# A minibinder against the phosphatase YwlE

The target is the low molecular weight protein-tyrosine-phosphatase YwlE from Eubacteriales: MALKLLFVCTGNTCRSPMAERLARQILGKEVQVASAGIEAWEGEKASLQALEVLKEKKLDLSDHRARKISAELMSEADWIIPMTQAQEERLKYRFPEFASKIRCLGGWGERGRDIRDPWMGSVDEYRRTALEIEELLPSLKERLAEDIEK

The starting design is a minibinder of 68 residues: VSKSKLDEIAKDIERQGEEFIELIKSGNVDMDAFQRFHDEIHALSDKYNDEELKERLKVYVHSLFANQ

Predicted structure:
């Protein structure tokens, strides 16, 4: 049975939509992926820079529509994966009932780091952000594989 | 709703946001107040239903608070 991952950033237009698509590609059939934003405006499209960067990787974000995080979305997820430690702490404060399944993307390996917001940045900044996300996903994949075996 | 009123609303939000920026820098942010501030921003965006105001508020939230 596939694990359900919910990637979270602020607006669900930049980081978490990229993380969602990259995770679907890299982690494969063992996961179901979704994303949301802590302060999203519902229905917003992904940023043009995110669309461009993922198009270069043969991934399509054009159908993405932002959605705001909710207890319902978090309840459905097996893991809730924000982009920064501060977002992790904020989510644990707001939703203490889900604290045990909240862990930021940089928290799955020994040398992780926060994925900072590229908002208003160049396409090159978004490429760097996508690379950072890609660099962290193998540790997530490995850790999830250990959990599935249990 | 006039442009003057919408600008007044945006400036008030920006002033409040400056106070939160200082609290974040000092590690003294009240998380309940911070959440209420963001809830107010969304409520204003919905209430006036104006694309220019919405975009200005959205840019402000992302520019200053996107890593929190």

The site is built largely from loops of the target, which present two tryptophans, Trp41 and Trp119, and the acidic residues Glu39, Glu44 and Asp117. A neighbouring target helix adds Gln87, Arg90, Tyr93 and Arg94. Thr10 and Arg15 belong to the enzyme's phosphate-binding motif. The binder meets this surface with its second and third helices.

Each mutant carries a substitution in the binder and is compared with the working design, the best sequence up to that point. All structures and binding effects are computed rather than measured, and they may be mistaken.

## 1. Y60V

The Y60V substitution, in the third helix, is predicted to strengthen binding greatly. Neither tyrosine nor valine holds a lasting contact with the target, so local contacts do not explain the gain. New ones appear elsewhere: binder His38 hydrogen-bonds to target Arg90, and binder Lys58 and Val59 settle against target Trp119. Removing the bulky ring may let the helices seat differently. The mutant becomes the working design.

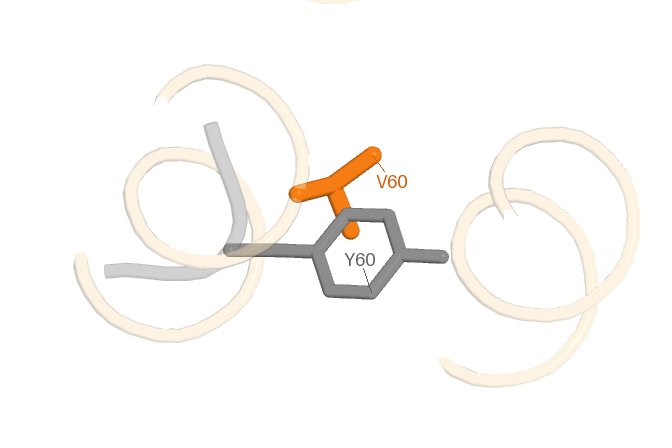
Y60V, with the old side chain in gray and the new one in orange; target residues are blue in close-ups, but none is near enough to be drawn here. Throughout, dashed lines are the polar contacts of just the one model drawn; a bond that most other predictions lack is treated as absent in the text.

## 2. H42F

With H42F, the design ranks far worse. Binder His42, in the second helix, hydrogen-bonds to both the backbone and the side chain of target Glu39 while resting against that residue and Trp41. Phenylalanine keeps a flat ring but lacks the nitrogens that make those bonds. Their loss is a likely reason why the mutant cannot be placed reliably on the target.

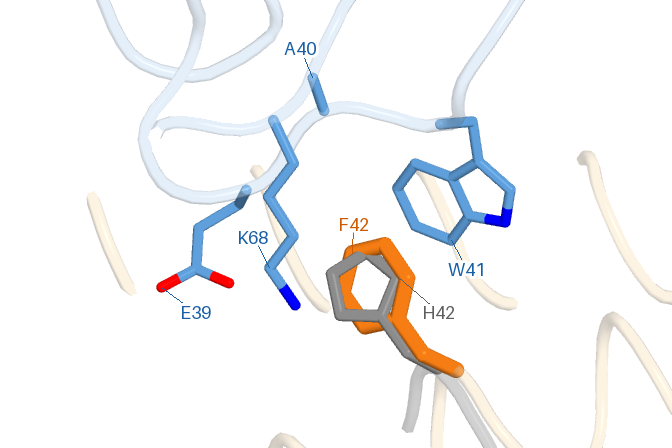
H42F beside target Glu39, Ala40, Trp41 and Lys68.

## 3. D32T

D32T is predicted to destabilize the complex severely. In the working design, Asp32 of the binder's second helix forms a hydrogen bond with target Tyr93, a natural pairing of carboxylate and phenolic hydroxyl. Threonine is neutral and holds its oxygen closer to the backbone, so it may be unable to reproduce the bond. The mutant's binding geometry is too uncertain to confirm this.

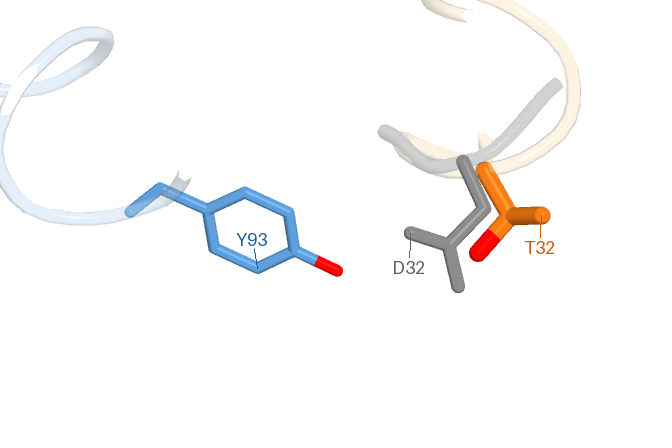
D32T near target Tyr93, with the mutant laid onto the working design's pose.

## 4. D32Q

The D32Q mutant is predicted to bind far more weakly. The hydrogen bond to target Tyr93 disappears, and glutamine finds no lasting partner. Added packing between binder Lys58 and target Glu44 does not compensate. Taken with threonine, this suggests that polarity alone is insufficient and that the position depends on aspartate's charge, its reach or both.

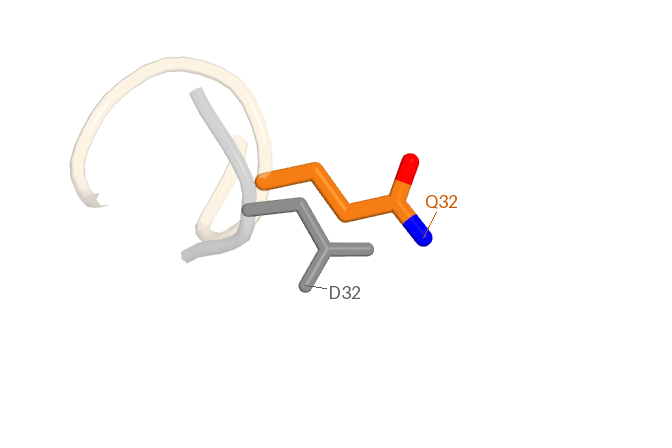
D32Q, with the previous binder laid onto the new pose and no target residue near enough to draw.

## 5. H42I

A large loss of binding is predicted for H42I. Isoleucine offers a hydrophobic surface that might suit target Trp41, but its side chain cannot replace histidine's hydrogen bonds to target Glu39. No dependable arrangement of the complex emerges. As with phenylalanine, nonpolar bulk appears to be a poor exchange for a precisely placed polar ring.

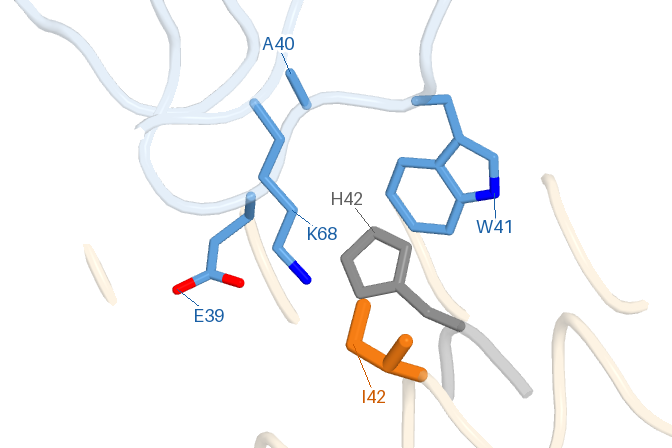
H42I with target Glu39, Ala40, Trp41 and Lys68.

## 6. H62R

H62R is predicted to weaken binding. Binder His62, in the third helix, lies against target Thr10 and Trp119 and hydrogen-bonds to Asp117. Arginine forms a salt bridge with that aspartate and still meets the tryptophan, but gives up the threonine. Binder His38 also loses its bond to target Arg90, and binder Lys58 leaves target Trp119. The new charge pair seems to be worth less than the fit it disturbs.

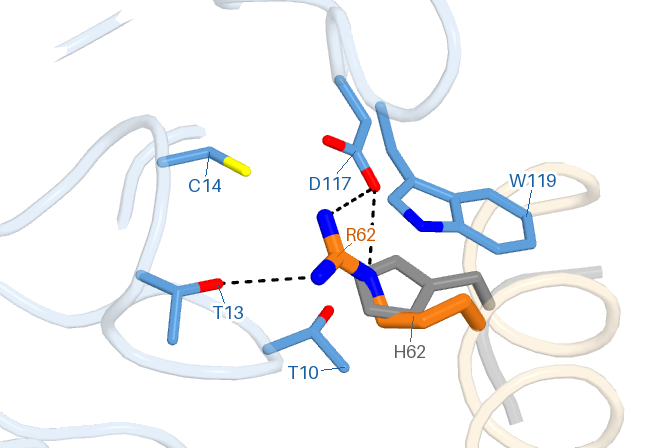
H62R among target Thr10, Thr13, Cys14, Asp117 and Trp119.

## 7. L57M

Predicted binding is essentially unchanged by L57M. Binder Leu57, in the third helix, only grazes target Trp41, whereas the longer, more flexible methionine lies against it. The extra contact brings no evident benefit, perhaps because several binder residues already surround this tryptophan. The working design keeps leucine.

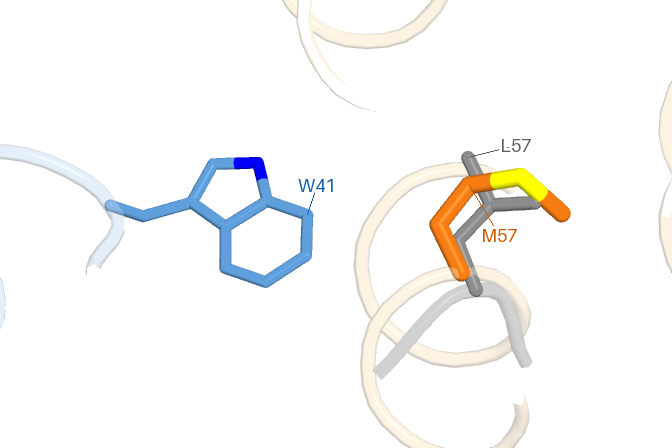
L57M next to target Trp41.

## 8. V59D

The V59D mutant ranks about level with the working design. Valine's nonpolar contact with target Trp119 gives way to a hydrogen bond from aspartate, and binder Lys58 gains packing against target Glu44. Tryptophan offers both a hydrophobic face and an NH donor, so one interaction may simply stand in for the other. The substitution is not carried forward.

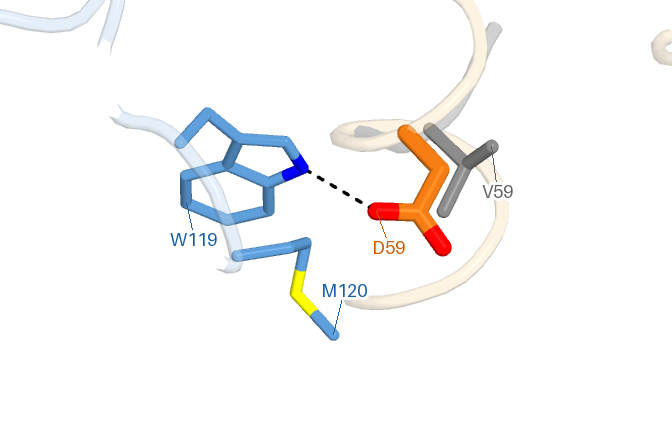
V59D beside target Trp119 and Met120.

## 9. Q35W

Q35W is predicted to weaken binding sharply. From the second helix, binder Gln35 hydrogen-bonds to target Glu39, Arg90 and Arg94. An amide suits this junction of opposite charges because it can both donate and accept. Tryptophan is much larger and has no comparable acceptor, so it probably breaks the network, although the mutant's position on the target remains unresolved.

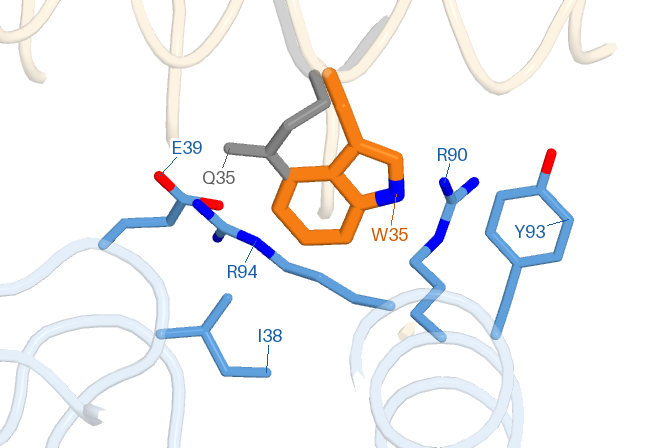
Q35W among target Ile38, Glu39, Arg90, Tyr93 and Arg94.

## 10. Q68V

Changing the binder's last residue with Q68V gives a mutant that ranks far worse. Gln68 only brushes target Ala86 and Arg90 in the working design, yet with valine there is no trustworthy model of the complex. Such light contacts do not explain so large an effect.

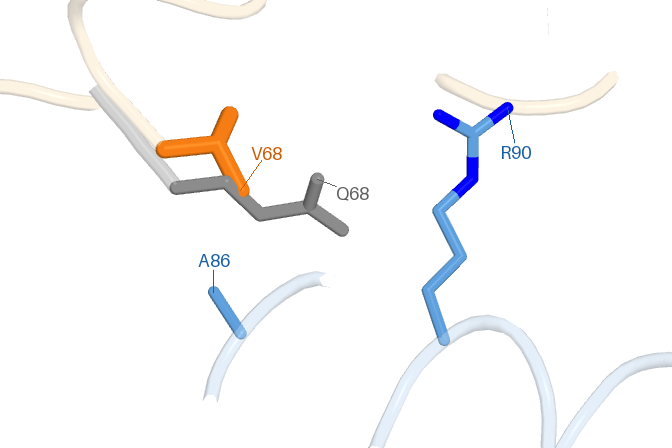
Q68V near target Ala86 and Arg90.

## 11. H42Y

The complex is predicted to be much less stable with H42Y. Tyrosine can form hydrogen bonds, but its hydroxyl lies well beyond the histidine nitrogens that engage target Glu39. Like the phenylalanine and isoleucine mutants, this one has no well-defined placement. The results together suggest that the position needs compact size as well as suitably placed polar atoms.

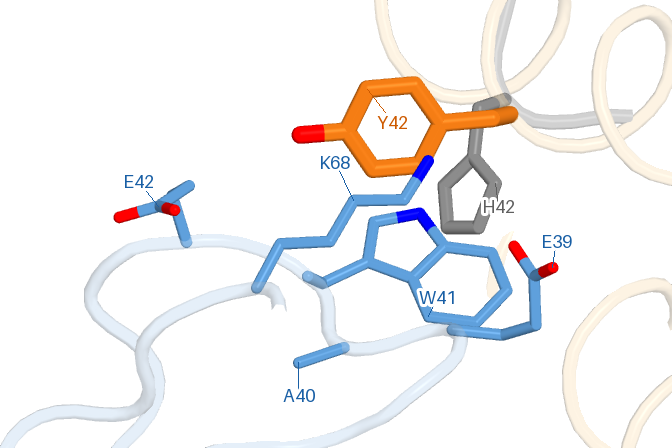
H42Y laid onto the working design's pose, with target Glu39, Ala40, Trp41, Glu42 and Lys68.

## 12. K58E

The charge reversal K58E is predicted to destabilize the complex greatly. Binder Lys58, in the third helix, touches target Trp41 and Trp119 and forms a salt bridge with Glu44. Lysine suits this setting because it combines a long hydrocarbon stem with a positive tip. The mutant's contacts cannot be assigned with confidence, but glutamate would shorten the stem and presumably repel target Glu44.

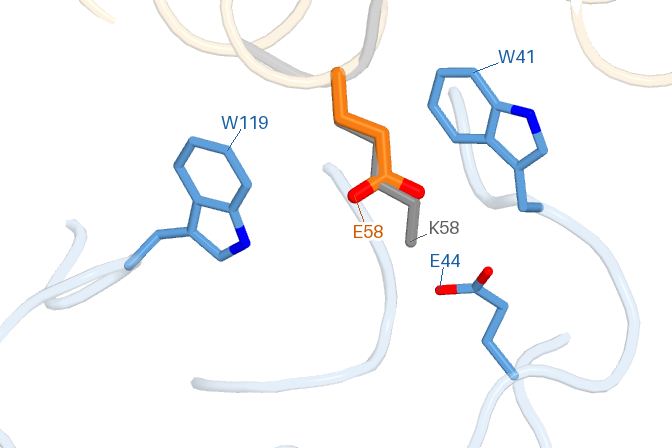
K58E laid onto the working design's pose, with target Trp41, Glu44 and Trp119.

## 13. Q68L

With Q68L, the binder is predicted to bind far more weakly. Leucine is closer to glutamine in size than valine is, yet it too leaves the binding mode uncertain. The terminus may prefer a polar side chain, though glutamine's slight contact with target Ala86 and Arg90 gives no clear reason.

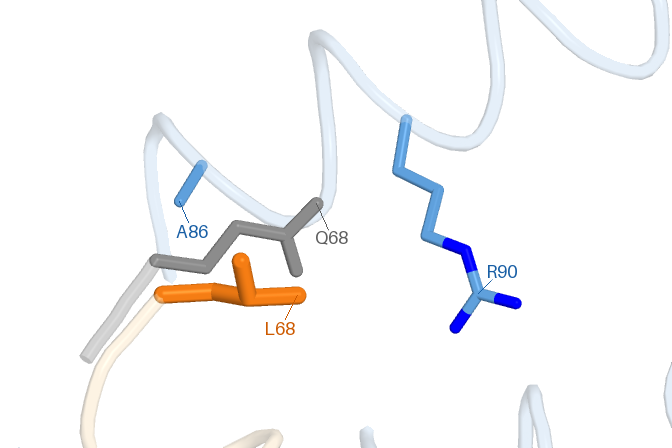
Q68L beside target Ala86 and Arg90.

## 14. V61W

V61W ranks far worse than the working design. Binder Val61, in the third helix, fits against target Glu39 and Trp41, the same pair that binder His42 engages. The tryptophan mutant yields no reliable bound structure. A plausible reading is that the large indole crowds a space that valine already fills.

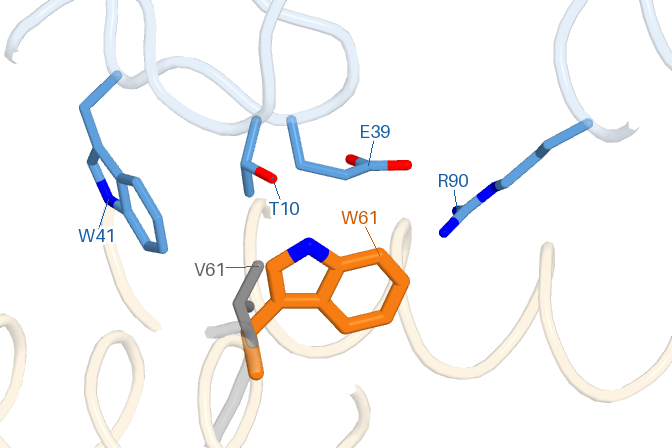
V61W laid onto the working design's pose, with target Thr10, Glu39, Trp41 and Arg90.

## 15. H62Y

Weaker binding is predicted for H62Y. Tyrosine preserves the contacts with target Thr10 and Trp119 and reaches Gly11, but loses the hydrogen bond to Asp117. As in the arginine mutant, binder Lys58 parts from target Trp119. Both replacements are longer than histidine and keep only some of its interactions, which suggests that the smaller ring fits this spot better.

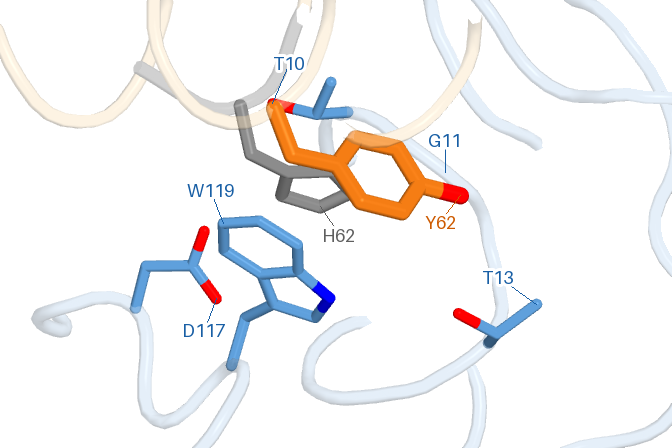
H62Y among target Thr10, Gly11, Thr13, Asp117 and Trp119.

## 16. F65D

The F65D mutant is predicted to bind more tightly. Near the end of the third helix, binder Phe65 touches target Thr10, Ile38, Glu39, Gln87 and Arg90. Aspartate gives up most of that packing but stays against target Thr10, hydrogen-bonds to it and to Gln87, and forms a salt bridge with Arg15. The carboxylate may act somewhat like a phosphate here, gaining enough to outweigh the nearby negative charge of target Asp117. The substitution joins Y60V in the working design.

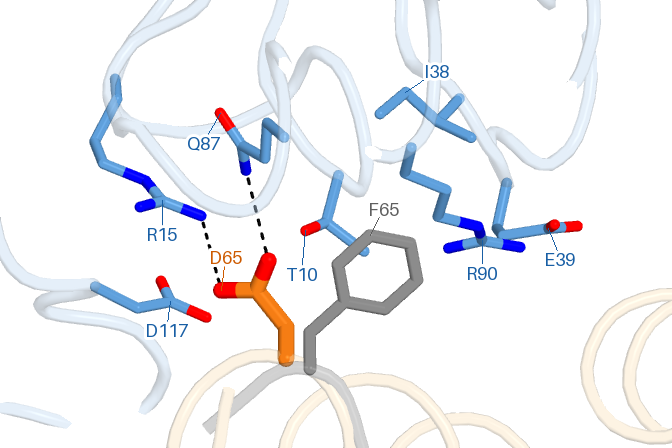
F65D with target Thr10, Arg15, Ile38, Glu39, Gln87, Arg90 and Asp117.

## 17. S45F

S45F is predicted to weaken binding greatly. Binder Ser45, in the second helix, both touches and hydrogen-bonds to target Trp41, whereas phenylalanine retains only the packing. The binder shifts on the target: its Gln35 loses the bond to target Glu39, and its Lys54 comes away from target Trp41. The larger ring probably fits only by displacing its neighbours, and serine is retained.

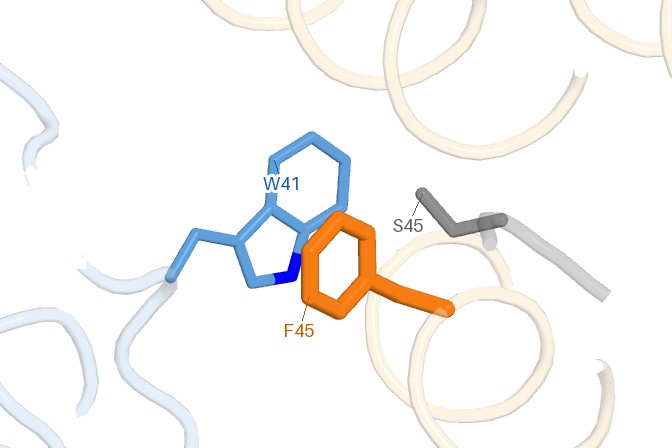
S45F next to target Trp41.

## The final design

The best design overall is Y60V+F65D, which ranks far better than the start and has a confidently predicted interface.

Its sequence is: VSKSKLDEIAKDIERQGEEFIELIKSGNVDMDAFQRFHDEIHALSDKYNDEELKERLKVVVHSLDANQ

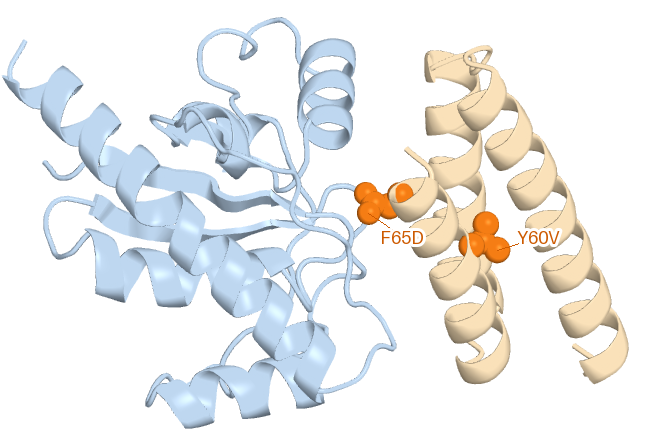
The final complex, with the target in pale blue, the binder in pale orange and the side chains of Y60V+F65D as orange spheres.

## What YwlE asks of a binder

On the binder's second helix, the predictions favor polar side chains of a particular size. Asp32 pairs with target Tyr93, Gln35 links target Glu39 with Arg90 and Arg94, His42 holds target Glu39, and a small Ser45 bonds to target Trp41. Binder Met31, Phe34, His38 and Ile41 supply the surrounding packing, although no mutant tests them.

On the third helix, they favor a positive Lys58, which joins Lys54 in facing target Trp41 and Glu44, and a compact hydrophobic Val61. Histidine at binder position 62 combines packing with a bond to target Asp117, and a carboxylate at 65 engages target Thr10, Arg15 and Gln87. Valine is preferred to tyrosine at binder position 60, and glutamine to valine or leucine at 68, for reasons that direct contacts do not reveal. Positions 57 and 59 tolerate methionine and aspartate, respectively.

The predictions argue against large aromatics at binder positions 35, 45 and 61, hydrophobic or larger replacements for His42, longer side chains at 62, neutral replacements for Asp32 and a negative charge at 58. Across this site, they favor well-placed hydrogen bonds and complementary charge over added hydrophobic bulk.